# Reshaping a nanobody interface against a pentapeptide repeat protein

The target is a pentapeptide repeat-containing protein from Actinomycetota.

Target sequence: MTTDVTGRRFAGEDWYARELVGERFVDCELVDVDLTEATITDCAFEGTRFRNVRLNAARLERTRLTGCTFEGSSFFDATLVGCKLTGSELVGCTLLPLTVEGGDWSYVSLRQADLRRLELTEVNLEEADLTEADLTGAAIHSCRMARAVLRGVVMRGASLVGSDLAGIQLAEVDLRGVTIDLAQAALVAESLGATVV

Starting nanobody, numbered sequentially along the chain: EVQLAESGGGLVEPGGSLRLSCAASGRTSSILRMGWGRQAPGKQRELVATISSHGNTNYVDSVKGRFTISRDNAKNTVYLQMNSLKPEDTAVYYCNALYLTSSGSLEDSWGQGTQVTVSS

This is the structural model for those sequences.
Amino acid sequence: MTTDVTGRRFAGEDWYARELVGERFVDCELVDVDLTEATITDCAFEGTRFRNVRLNAARLERTRLTGCTFEGSSFFDATLVGCKLTGSELVGCTLLPLTVEGGDWSYVSLRQADLRRLELTEVNLEEADLTEADLTGAAIHSCRMARAVLRGVVMRGASLVGSDLAGIQLAEVDLRGVTIDLAQAALVAESLGATVV
Amino acid sequence: EVQLAESGGGLVEPGGSLRLSCAASGRTSSILRMGWGRQAPGKQRELVATISSHGNTNYVDSVKGRFTISRDNAKNTVYLQMNSLKPEDTAVYYCNALYLTSSGSLEDSWGQGTQVTVSS
């Protein structure tokens, strides 16, 4: 059963440990909503703004968060499984610690985010904007990252093994202390003007 | 829905310059990327320059260094400055926007096209 909510504003509401299943929120706004320990399964939040929302220890499964804006919101100790964050923007959010299992984060904006030691495996990050994010010690393995933006990113101690780096401006990225694989090394060499055979 | 209106095409001598512009209307806040494609006679349309909603640009090699894409956020308008034009640049140029529909799907919108002709 699908429950559609359009154009609604929820302010200051206590949704602690709430179970949301199969619900759809379109063009909504959540302000100061507490979703601590919530379970959100097979839901959709499309074009929805989250301001100062707490998702601490929440579990989101197979949930779409497309074209959303998260401002000053917290995902502390949250778990995201198979979620779609396409086109969403996260500003001033708490994102650590965060457990992520798959999902589509294409076109996501994580500018200036603190992502230290984050582990992402098999996540779609195509065209993601990570400008000036801190990825120190992060493991981004086997992710689709074509044309992602890494300008100003801090990546010391990070590993990118298995991830598709095509179209990234790698000559502008500080790779000291970063672990890459042989195919990625070829792309780095090409970004510096070498021809790789 | 996103609608696009282009202008700025014309006839120019080799080595000349043109500036194309494209105004977006409709659900412009859902636009993730804008760009310019071109279709030369007998060829498939190719996307040659793009700019993301955050200002990050990409170009195909054949135009890199000669074409510059830019945007005016206040006007929802994107521009393509084309310098050092060559006969090989002759094509119909189409504005493109990649956007999220209200159902969360990604869709492309294309403008009507504007002819650019570089005489040889």
């Amino acid at each position: 059963m699908t429950t559609d909510v359009t154009g609604r504003r929820f302010a200051g509401e206590d949704w602690y440990a709430r179970e949301l299943v199969g619900e759809r929120f379109v063009d909504c706004e959540l302000v100061d909503v507490d979703l601590t320990e919530a379970t959100i399964t097979d839901c959709a939040f499309e074009g929805t703004r989250f301001r100062n929302v707490r998702l601490n220890a929440a579990r989101l499964e197979r949930t779409r968060l497309t074209g959303c804006t998260f401002e000053g919101s917290s995902f502390f100790d949250a778990t995201l499984v198979g979620c779609k964050l396409t086109g969403s923007e996260l500003v001033g959010c708490t994102l650590l610690p965060l457990t992520v299992e798959g999902g589509d984060w294409s076109y996501v904006s994580l500018r200036q985010a603190d992502l230290r030691r984050l582990e992402l495996t098999e996540v779609n990050l195509e065209e993601a904007d990570l400008t000036e994010a801190d990825l120190t010690g992060a493991a981004i393995h086997s992710c689709r990252m074509a044309r992602a933006v890494l300008r100003g990113v801090v990546m010391r101690g990070a590993s990118l093994v298995g991830s598709d780096l095509a179209g990234i401006q790698l000559a502008e990225v500080d790779l000291r202390g970063v672990t890459i694989d042989l195919a990625q090394a070829a792309l780095v060499a090409e970004s510096l003007g070498a021809t790789v055979v | 829905e996103v609608q696009l209106a282009e202008s700025g095409g014309g006839l120019v001598e080799p080595g000349g310059s043109l500036r194309l512009s494209c105004a977006a209307s409709g659900r412009t806040s859902s636009i993730l990327r804008m760009g310019w494609g071109r279709q030369a006679p007998g060829k498939q349309r190719e996307l040659v320059a793009t700019i993301s909603s955050h200002g990050n640009t990409n170009y195909v090699d054949s135009v890199k260094g000669r074409f510059t894409i830019s945007r005016d956020n206040a006007k929802n308008t994107v521009y393509l400055q084309m310098n050092s034009l060559k006969p090989e640049d002759t094509a119909v140029y189409y504005c493109n926007a990649l956007y999220l529909t209200s159902s969360g799907s990604l869709e492309d919108s294309w403008g009507q096209g504007t002819q650019v002709t570089v005489s040889s």

Every structure and binding outcome described here is a computational prediction, not a measurement.

## CDR2 and its neighbouring loops

The first step applies H54N to the starting design, whose CDR2 residue His54 rests against target Arg111. The swap is predicted to boost binding, and this variant becomes the template, the best design so far and the base for further swaps. Asn54 hydrogen-bonds to target Glu127, including its backbone, and lies against Asp129 and Val149. Binder Ser52 also bonds to Glu127, and binder Arg27 pairs with target Asp27, although binder Arg33 loses its salt bridge to Glu127. The amide probably helps by organizing hydrogen bonds around this acidic patch.

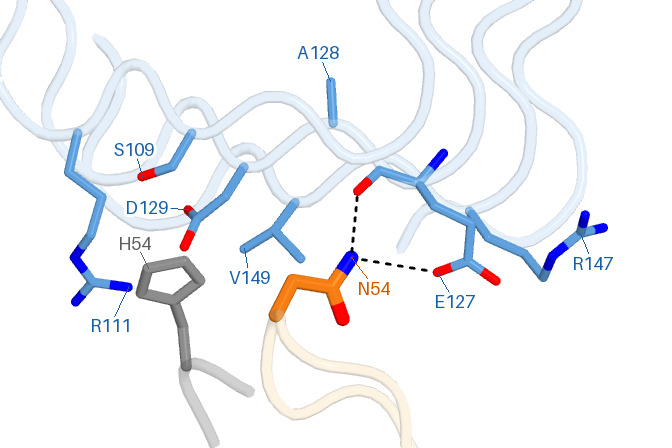
H54N near target Arg111, Glu127, Asp129 and Val149, with the old side chain gray, the new one orange and target residues blue. Each close-up shows one of several predicted models, with close polar atoms joined by dashes; the text counts only contacts that most of the models share.

R33K changes a CDR1 arginine that now only grazes target Tyr107. Predicted binding holds steady, and the template keeps Arg33. Lysine brushes target Tyr107 and Glu127, suggesting that either long, positive side chain can serve here.

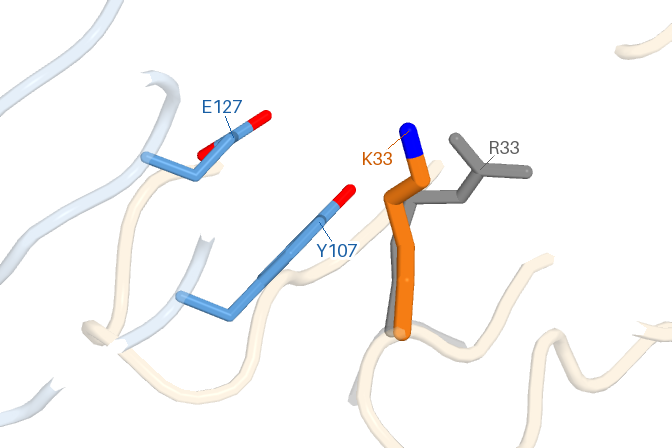
R33K beside target Tyr107 and Glu127.

In CDR3, G104D replaces a glycine in faint contact with target Glu46, Thr66 and Lys84. This is predicted to diminish binding sharply, so glycine stays. No reliable pose emerges. Aspartate may repel Glu46, or the loop may need a backbone shape that glycine adopts most easily.

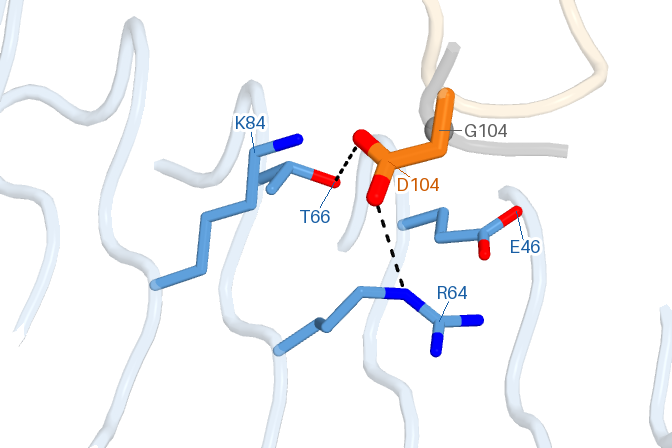
G104D among target Glu46, Arg64, Thr66 and Lys84.

Binder Asn58 has no consistent partner on the target when N58H is tried. The prediction is for greatly diminished binding, and the swap is dropped. His58 reaches target Arg147, but binder Ser52 and Asn54 each lose a hydrogen bond to target Glu127. The added contact seems to come at the expense of the polar network nearby.

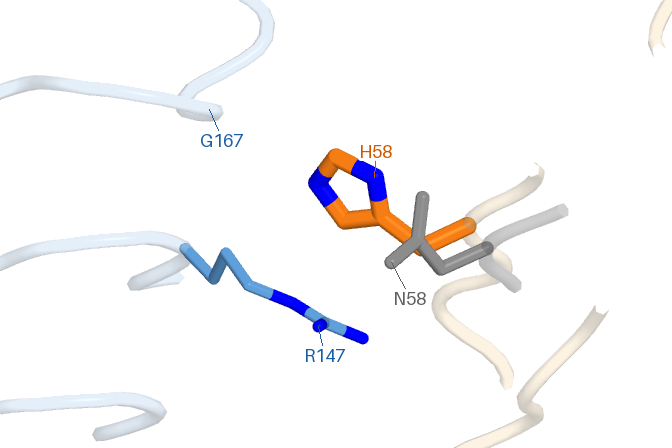
N58H near target Arg147 and Gly167.

## CDR1 and CDR3

R33I returns to the binder arginine that skims target Tyr107. Isoleucine is predicted to diminish binding severely and is not kept. The complex has no dependable pose, perhaps because a short, branched hydrocarbon supplies neither the reach nor the charge of arginine and lysine.

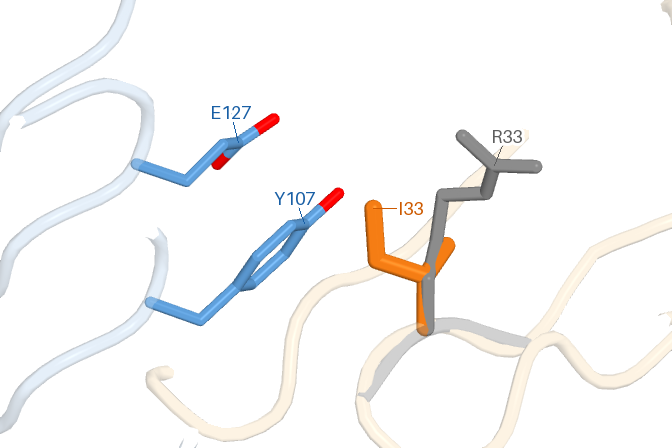
R33I near target Tyr107 and Glu127, with the variant overlaid on the earlier design's pose.

R33G removes that same side chain, along with its light touch on target Tyr107. Again the swap is predicted to diminish binding greatly, and Arg33 remains. No convincing pose is found. Sparse contacts can evidently understate a residue's role, which here may include attraction to the acidic surface around target Glu127.

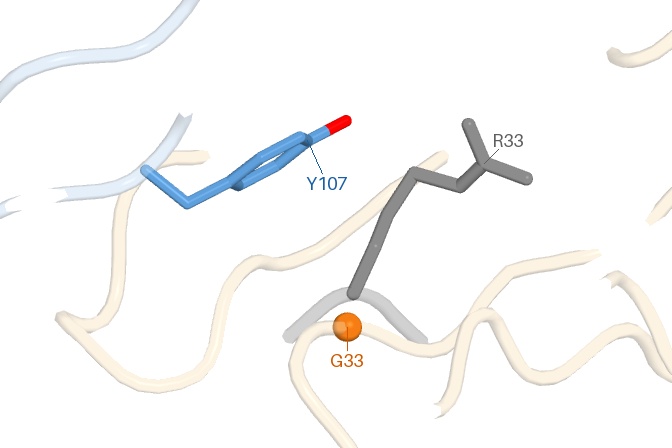
R33G beside target Tyr107.

The next step, S102R, alters a CDR3 serine whose backbone hydrogen-bonds to target Arg24. Because this is predicted to diminish binding, the template is unchanged. Arg102 keeps the backbone bond but adds no contact, while binder Asn54 loses a bond to target Glu127. A positive charge near Arg24 may be unwelcome, though the contacts do not settle the cause.

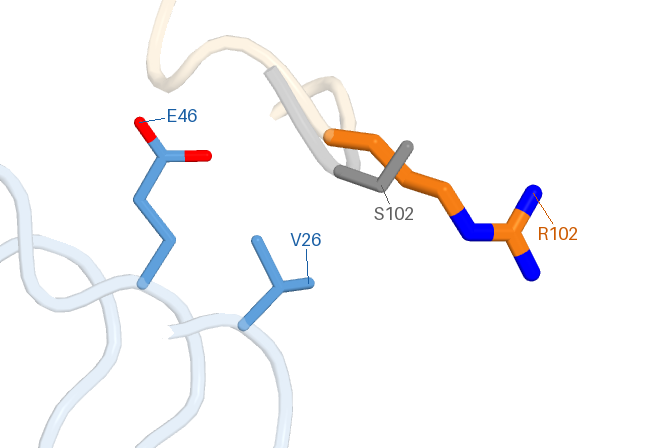
S102R near target Val26 and Glu46.

R27Y swaps out the CDR1 arginine that forms a salt bridge with target Asp27. It is predicted to diminish binding by a wide margin and is set aside. Tyr27 finds no stable partner, and binder Asn54 loosens its hold on target Glu127 and Val149. The charge pair probably helps anchor this template's pose.

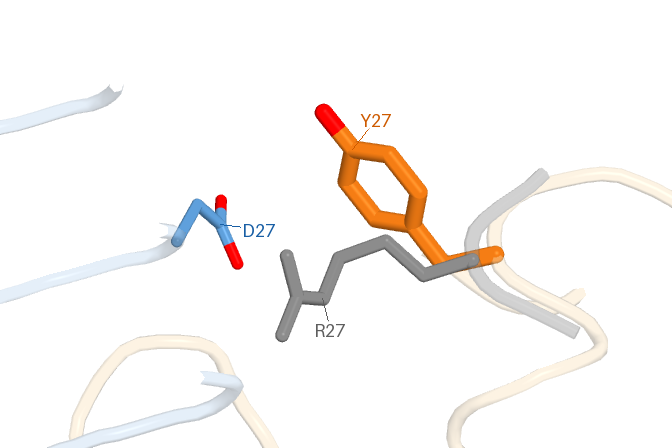
R27Y opposite target Asp27.

Binder Leu32 sits against target Tyr107, and L32F gives it an aromatic ring. Greatly diminished binding is predicted, so leucine is retained. The variant lacks a trustworthy pose. Both side chains are hydrophobic, which points to the ring's size or rigidity as the likely problem.

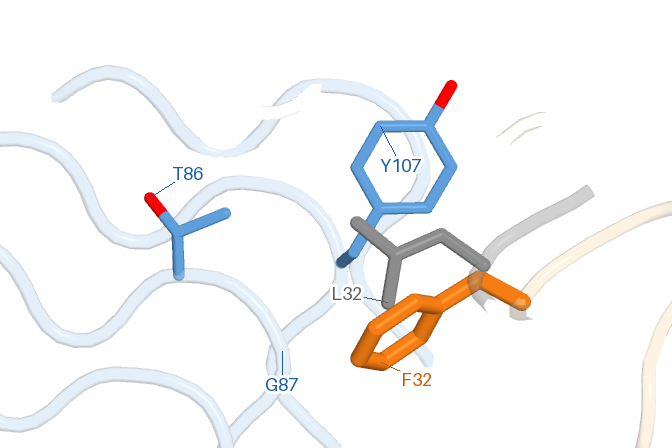
L32F beside target Thr86, Gly87 and Tyr107.

L100Y places a ring in CDR3, where Leu100 covers target Thr66 and Thr86. This too is predicted to diminish binding steeply, and it goes no further. With no well-defined pose to inspect, one can only infer that a flat ring fits the two threonines less well than leucine does.

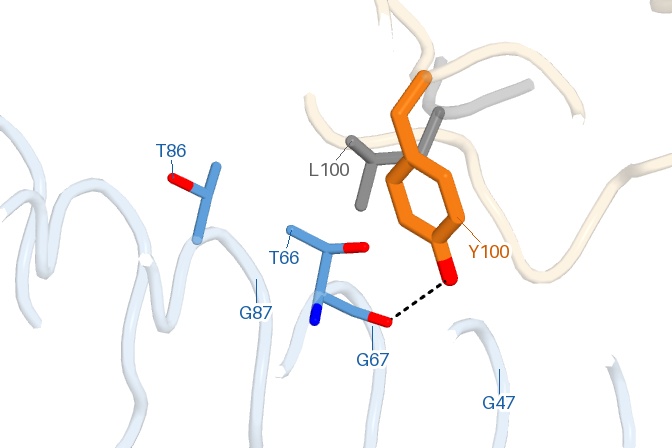
L100Y near target Thr66, Gly67, Thr86 and Gly87.

## The surface around target Tyr107

S53I and N54W arrive together in CDR2. Beforehand, Ser53 just brushes target Tyr107, while Asn54 bonds to target Glu127 and touches Asp129 and Val149. The pair is predicted to boost binding and becomes the new template.

The pose shifts. Trp54 spreads over target Glu89, Ser109 and Asp129, hydrogen-bonds to the backbone of Tyr107, and uses its own backbone to bond to Arg111. Ile53 lightly touches target Gly87. Binder Arg33 and Ser52 settle against Tyr107, while the salt bridge from binder Arg27 and the bond from Ser52 to Glu127 disappear. Tryptophan offers both a broad surface and a hydrogen-bond donor, which plausibly suits this polar patch, but the step cannot divide credit between the swaps.

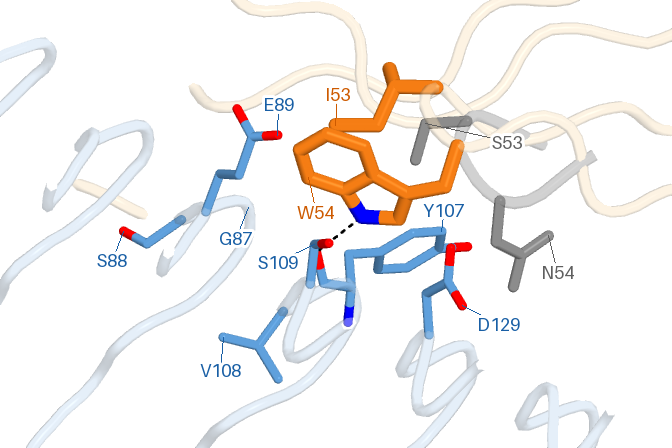
S53I and N54W near target Gly87, Glu89, Tyr107, Ser109 and Asp129.

With binder Arg33 now lying against target Tyr107, the following step is R33L. Leucine is predicted to diminish binding markedly, leaving arginine in place. Leu33 still meets Tyr107, though binder Ser52 no longer does. Taken with the earlier swaps here, this suggests that hydrophobic contact cannot replace a long, positive side chain.

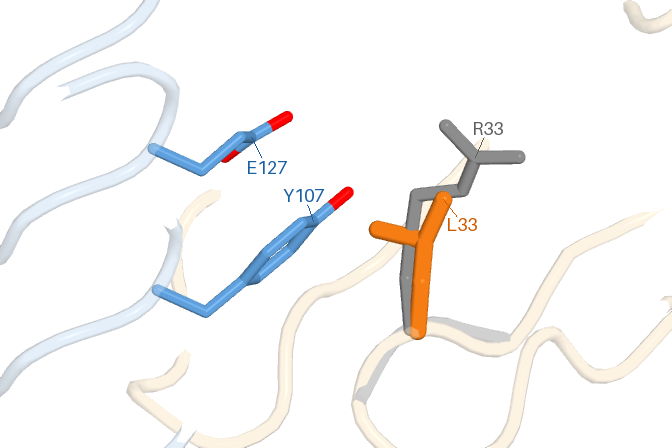
R33L beside target Tyr107 and Glu127.

L106K changes a CDR3 leucine that makes only glancing contact with target Thr86. Lysine is predicted to boost binding, and the template now carries it. Binder Lys106 forms a salt bridge with target Asp104 and a hydrogen bond with target Ser106. Binder Leu32, Ile53 and Trp54 gain packing on target Thr86, Gly87 and Ser88 respectively, while binder Asn56 gives up bonds to Glu127 and Arg147. The likely benefit is that an underused hydrophobic residue gives way to one with polar partners within reach.

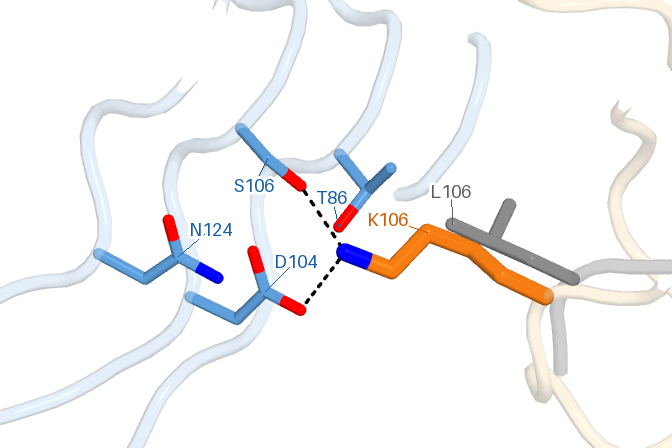
L106K near target Thr86, Asp104, Ser106 and Asn124.

## CDR3 and CDR2 across the repeats

S103G trims a binder serine whose backbone hydrogen-bonds to target Arg64. The prediction shows essentially unchanged binding, so the template retains serine. Gly103 only grazes Arg64, and binder Ile53 slips off target Gly87. These losses apparently cost little here, or are offset in ways the contacts do not reveal.

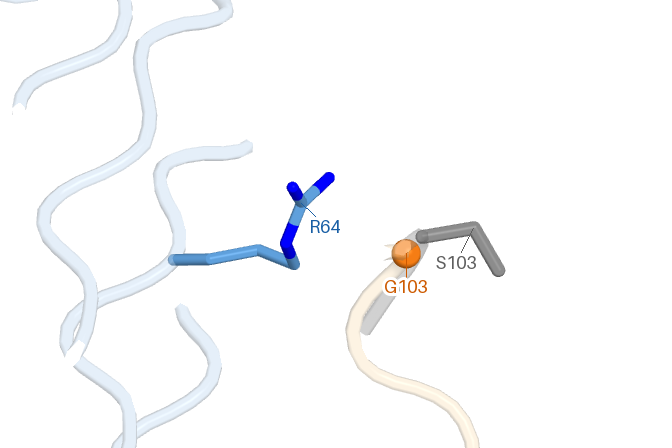
S103G beside target Arg64.

W54R and L100W make up one step. Binder Trp54 covers target Ser88, Glu89, Ser109 and Asp129 and bonds to Tyr107 and Arg111, while binder Leu100 rests on target Thr66 and Thr86. Together the swaps are predicted to diminish binding, and neither is carried forward. Arg54 bonds to the target backbone at Gly87, Ser88 and Tyr107, and Trp100 lies on target Glu46, Thr66 and Gly67, away from Thr86. Binder Asn56 trades its bond to target Asp129 for others. The new hydrogen bonds may not repay the lost packing, but either swap could be responsible.

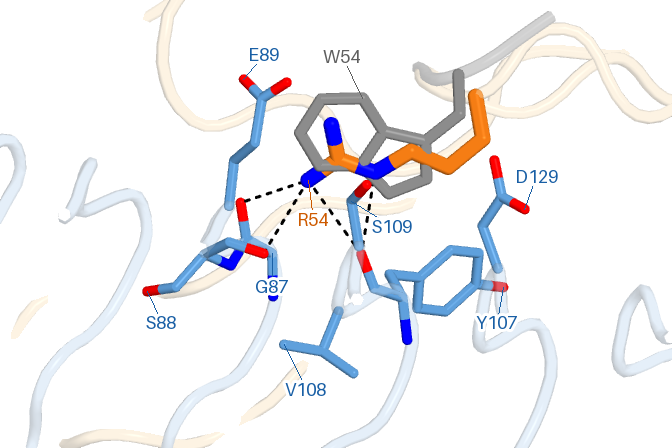
W54R near target Gly87, Ser88, Tyr107, Ser109 and Asp129.

I53S restores the original serine where binder Ile53 leans on target Gly87. The reversal is predicted to diminish binding, so isoleucine stays. Ser53 has no lasting target contact, and binder Ser52 and Ser103 lose their contacts with target Tyr107 and Arg64. This isolates a contribution from Ile53 in the current template, probably from covering the space left open by the target's glycine.

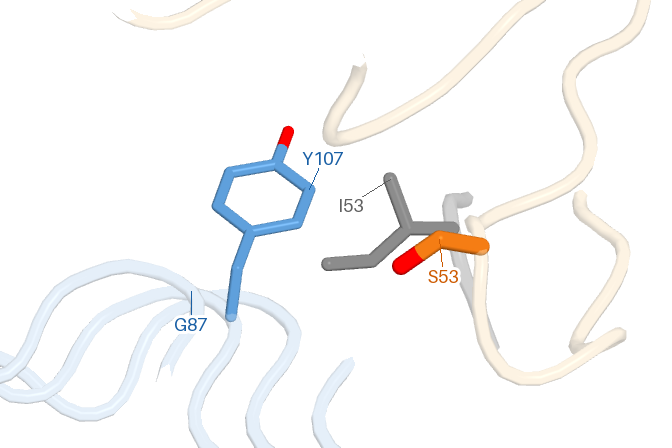
I53S near target Gly87 and Tyr107.

Next door, S52L enlarges the binder serine that nestles against target Tyr107. It is predicted to diminish binding substantially and is discarded. Leu52 touches target Tyr107 and Glu127, but binder Arg33, Ile53 and Asn58 lose their packing on Tyr107, Gly87 and Arg147 respectively. The extra bulk seems to push its neighbours off the target.

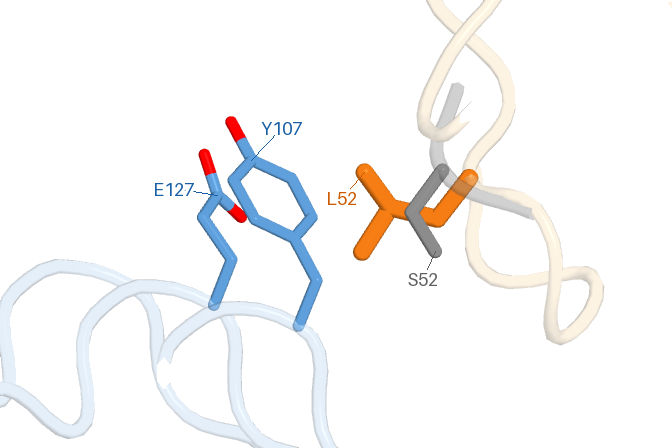
S52L beside target Tyr107 and Glu127.

T50I and S52Y change two CDR2 residues: Thr50, which has no regular target contact, and Ser52, which touches target Tyr107. The combination is predicted to diminish binding heavily, and the template stands. No credible pose results. Crowding at position 52 would agree with the leucine result, though T50I may also contribute.

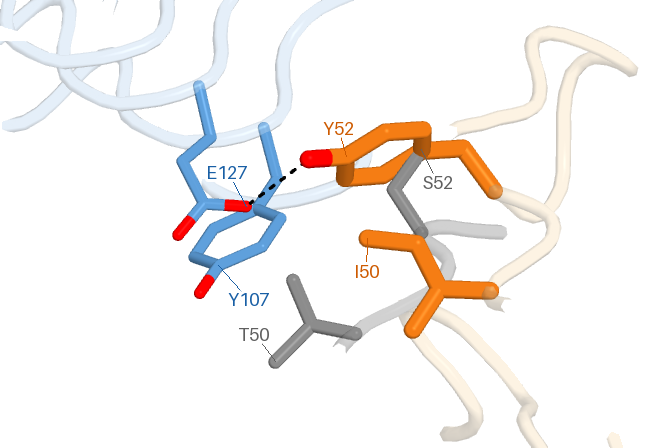
T50I and S52Y near target Tyr107 and Glu127.

## What the target wants from a binder

The best design overall carries S53I, H54W (by way of asparagine) and L106K. It is predicted to bind far better than the starting nanobody, with a confidently modelled interface.

Final sequence: EVQLAESGGGLVEPGGSLRLSCAASGRTSSILRMGWGRQAPGKQRELVATISIWGNTNYVDSVKGRFTISRDNAKNTVYLQMNSLKPEDTAVYYCNALYLTSSGSKEDSWGQGTQVTVSS

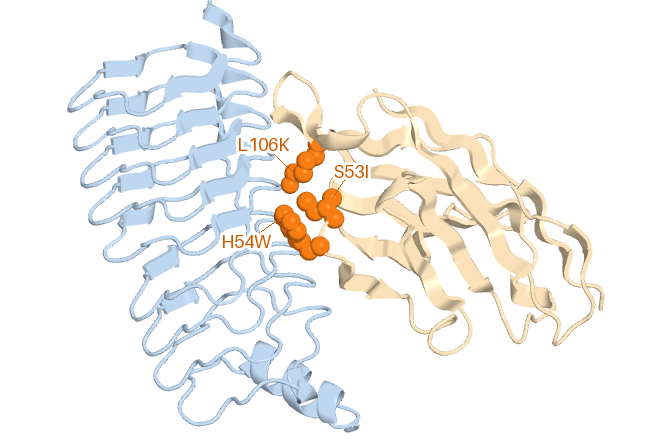
The final complex, with the target pale blue, the binder pale orange and side chains that differ from the start as orange spheres.

The predictions favor a close-fitting cluster around target Tyr107, formed by binder Leu32, Arg33, Ser52 and Leu98. Position 32 prefers leucine to phenylalanine, position 33 a long, positive side chain, and position 52 a small one. Beside them, a hydrophobic Ile53 covers target Gly87. Trp54 supplies broad packing and hydrogen bonding from Ser88 to Asp129, although it was never tested alone. Binder Asn56 and Asn58 extend the contact to target Val149 and Arg147.

In CDR3, the predictions favor leucine at 100 over target Thr66 and Thr86, and lysine at 106 facing target Asp104 and Ser106. Binder residues 102 to 104 hold target Arg24, Arg64 and Lys84 through their backbone, with serine or glycine tolerated at 103.

The changes to avoid are added bulk at binder positions 32, 52, 58 and 100, glycine or a hydrocarbon side chain at 33, arginine at 102 and aspartate at 104. Arg27 is also worth keeping wherever the pose lets it reach target Asp27.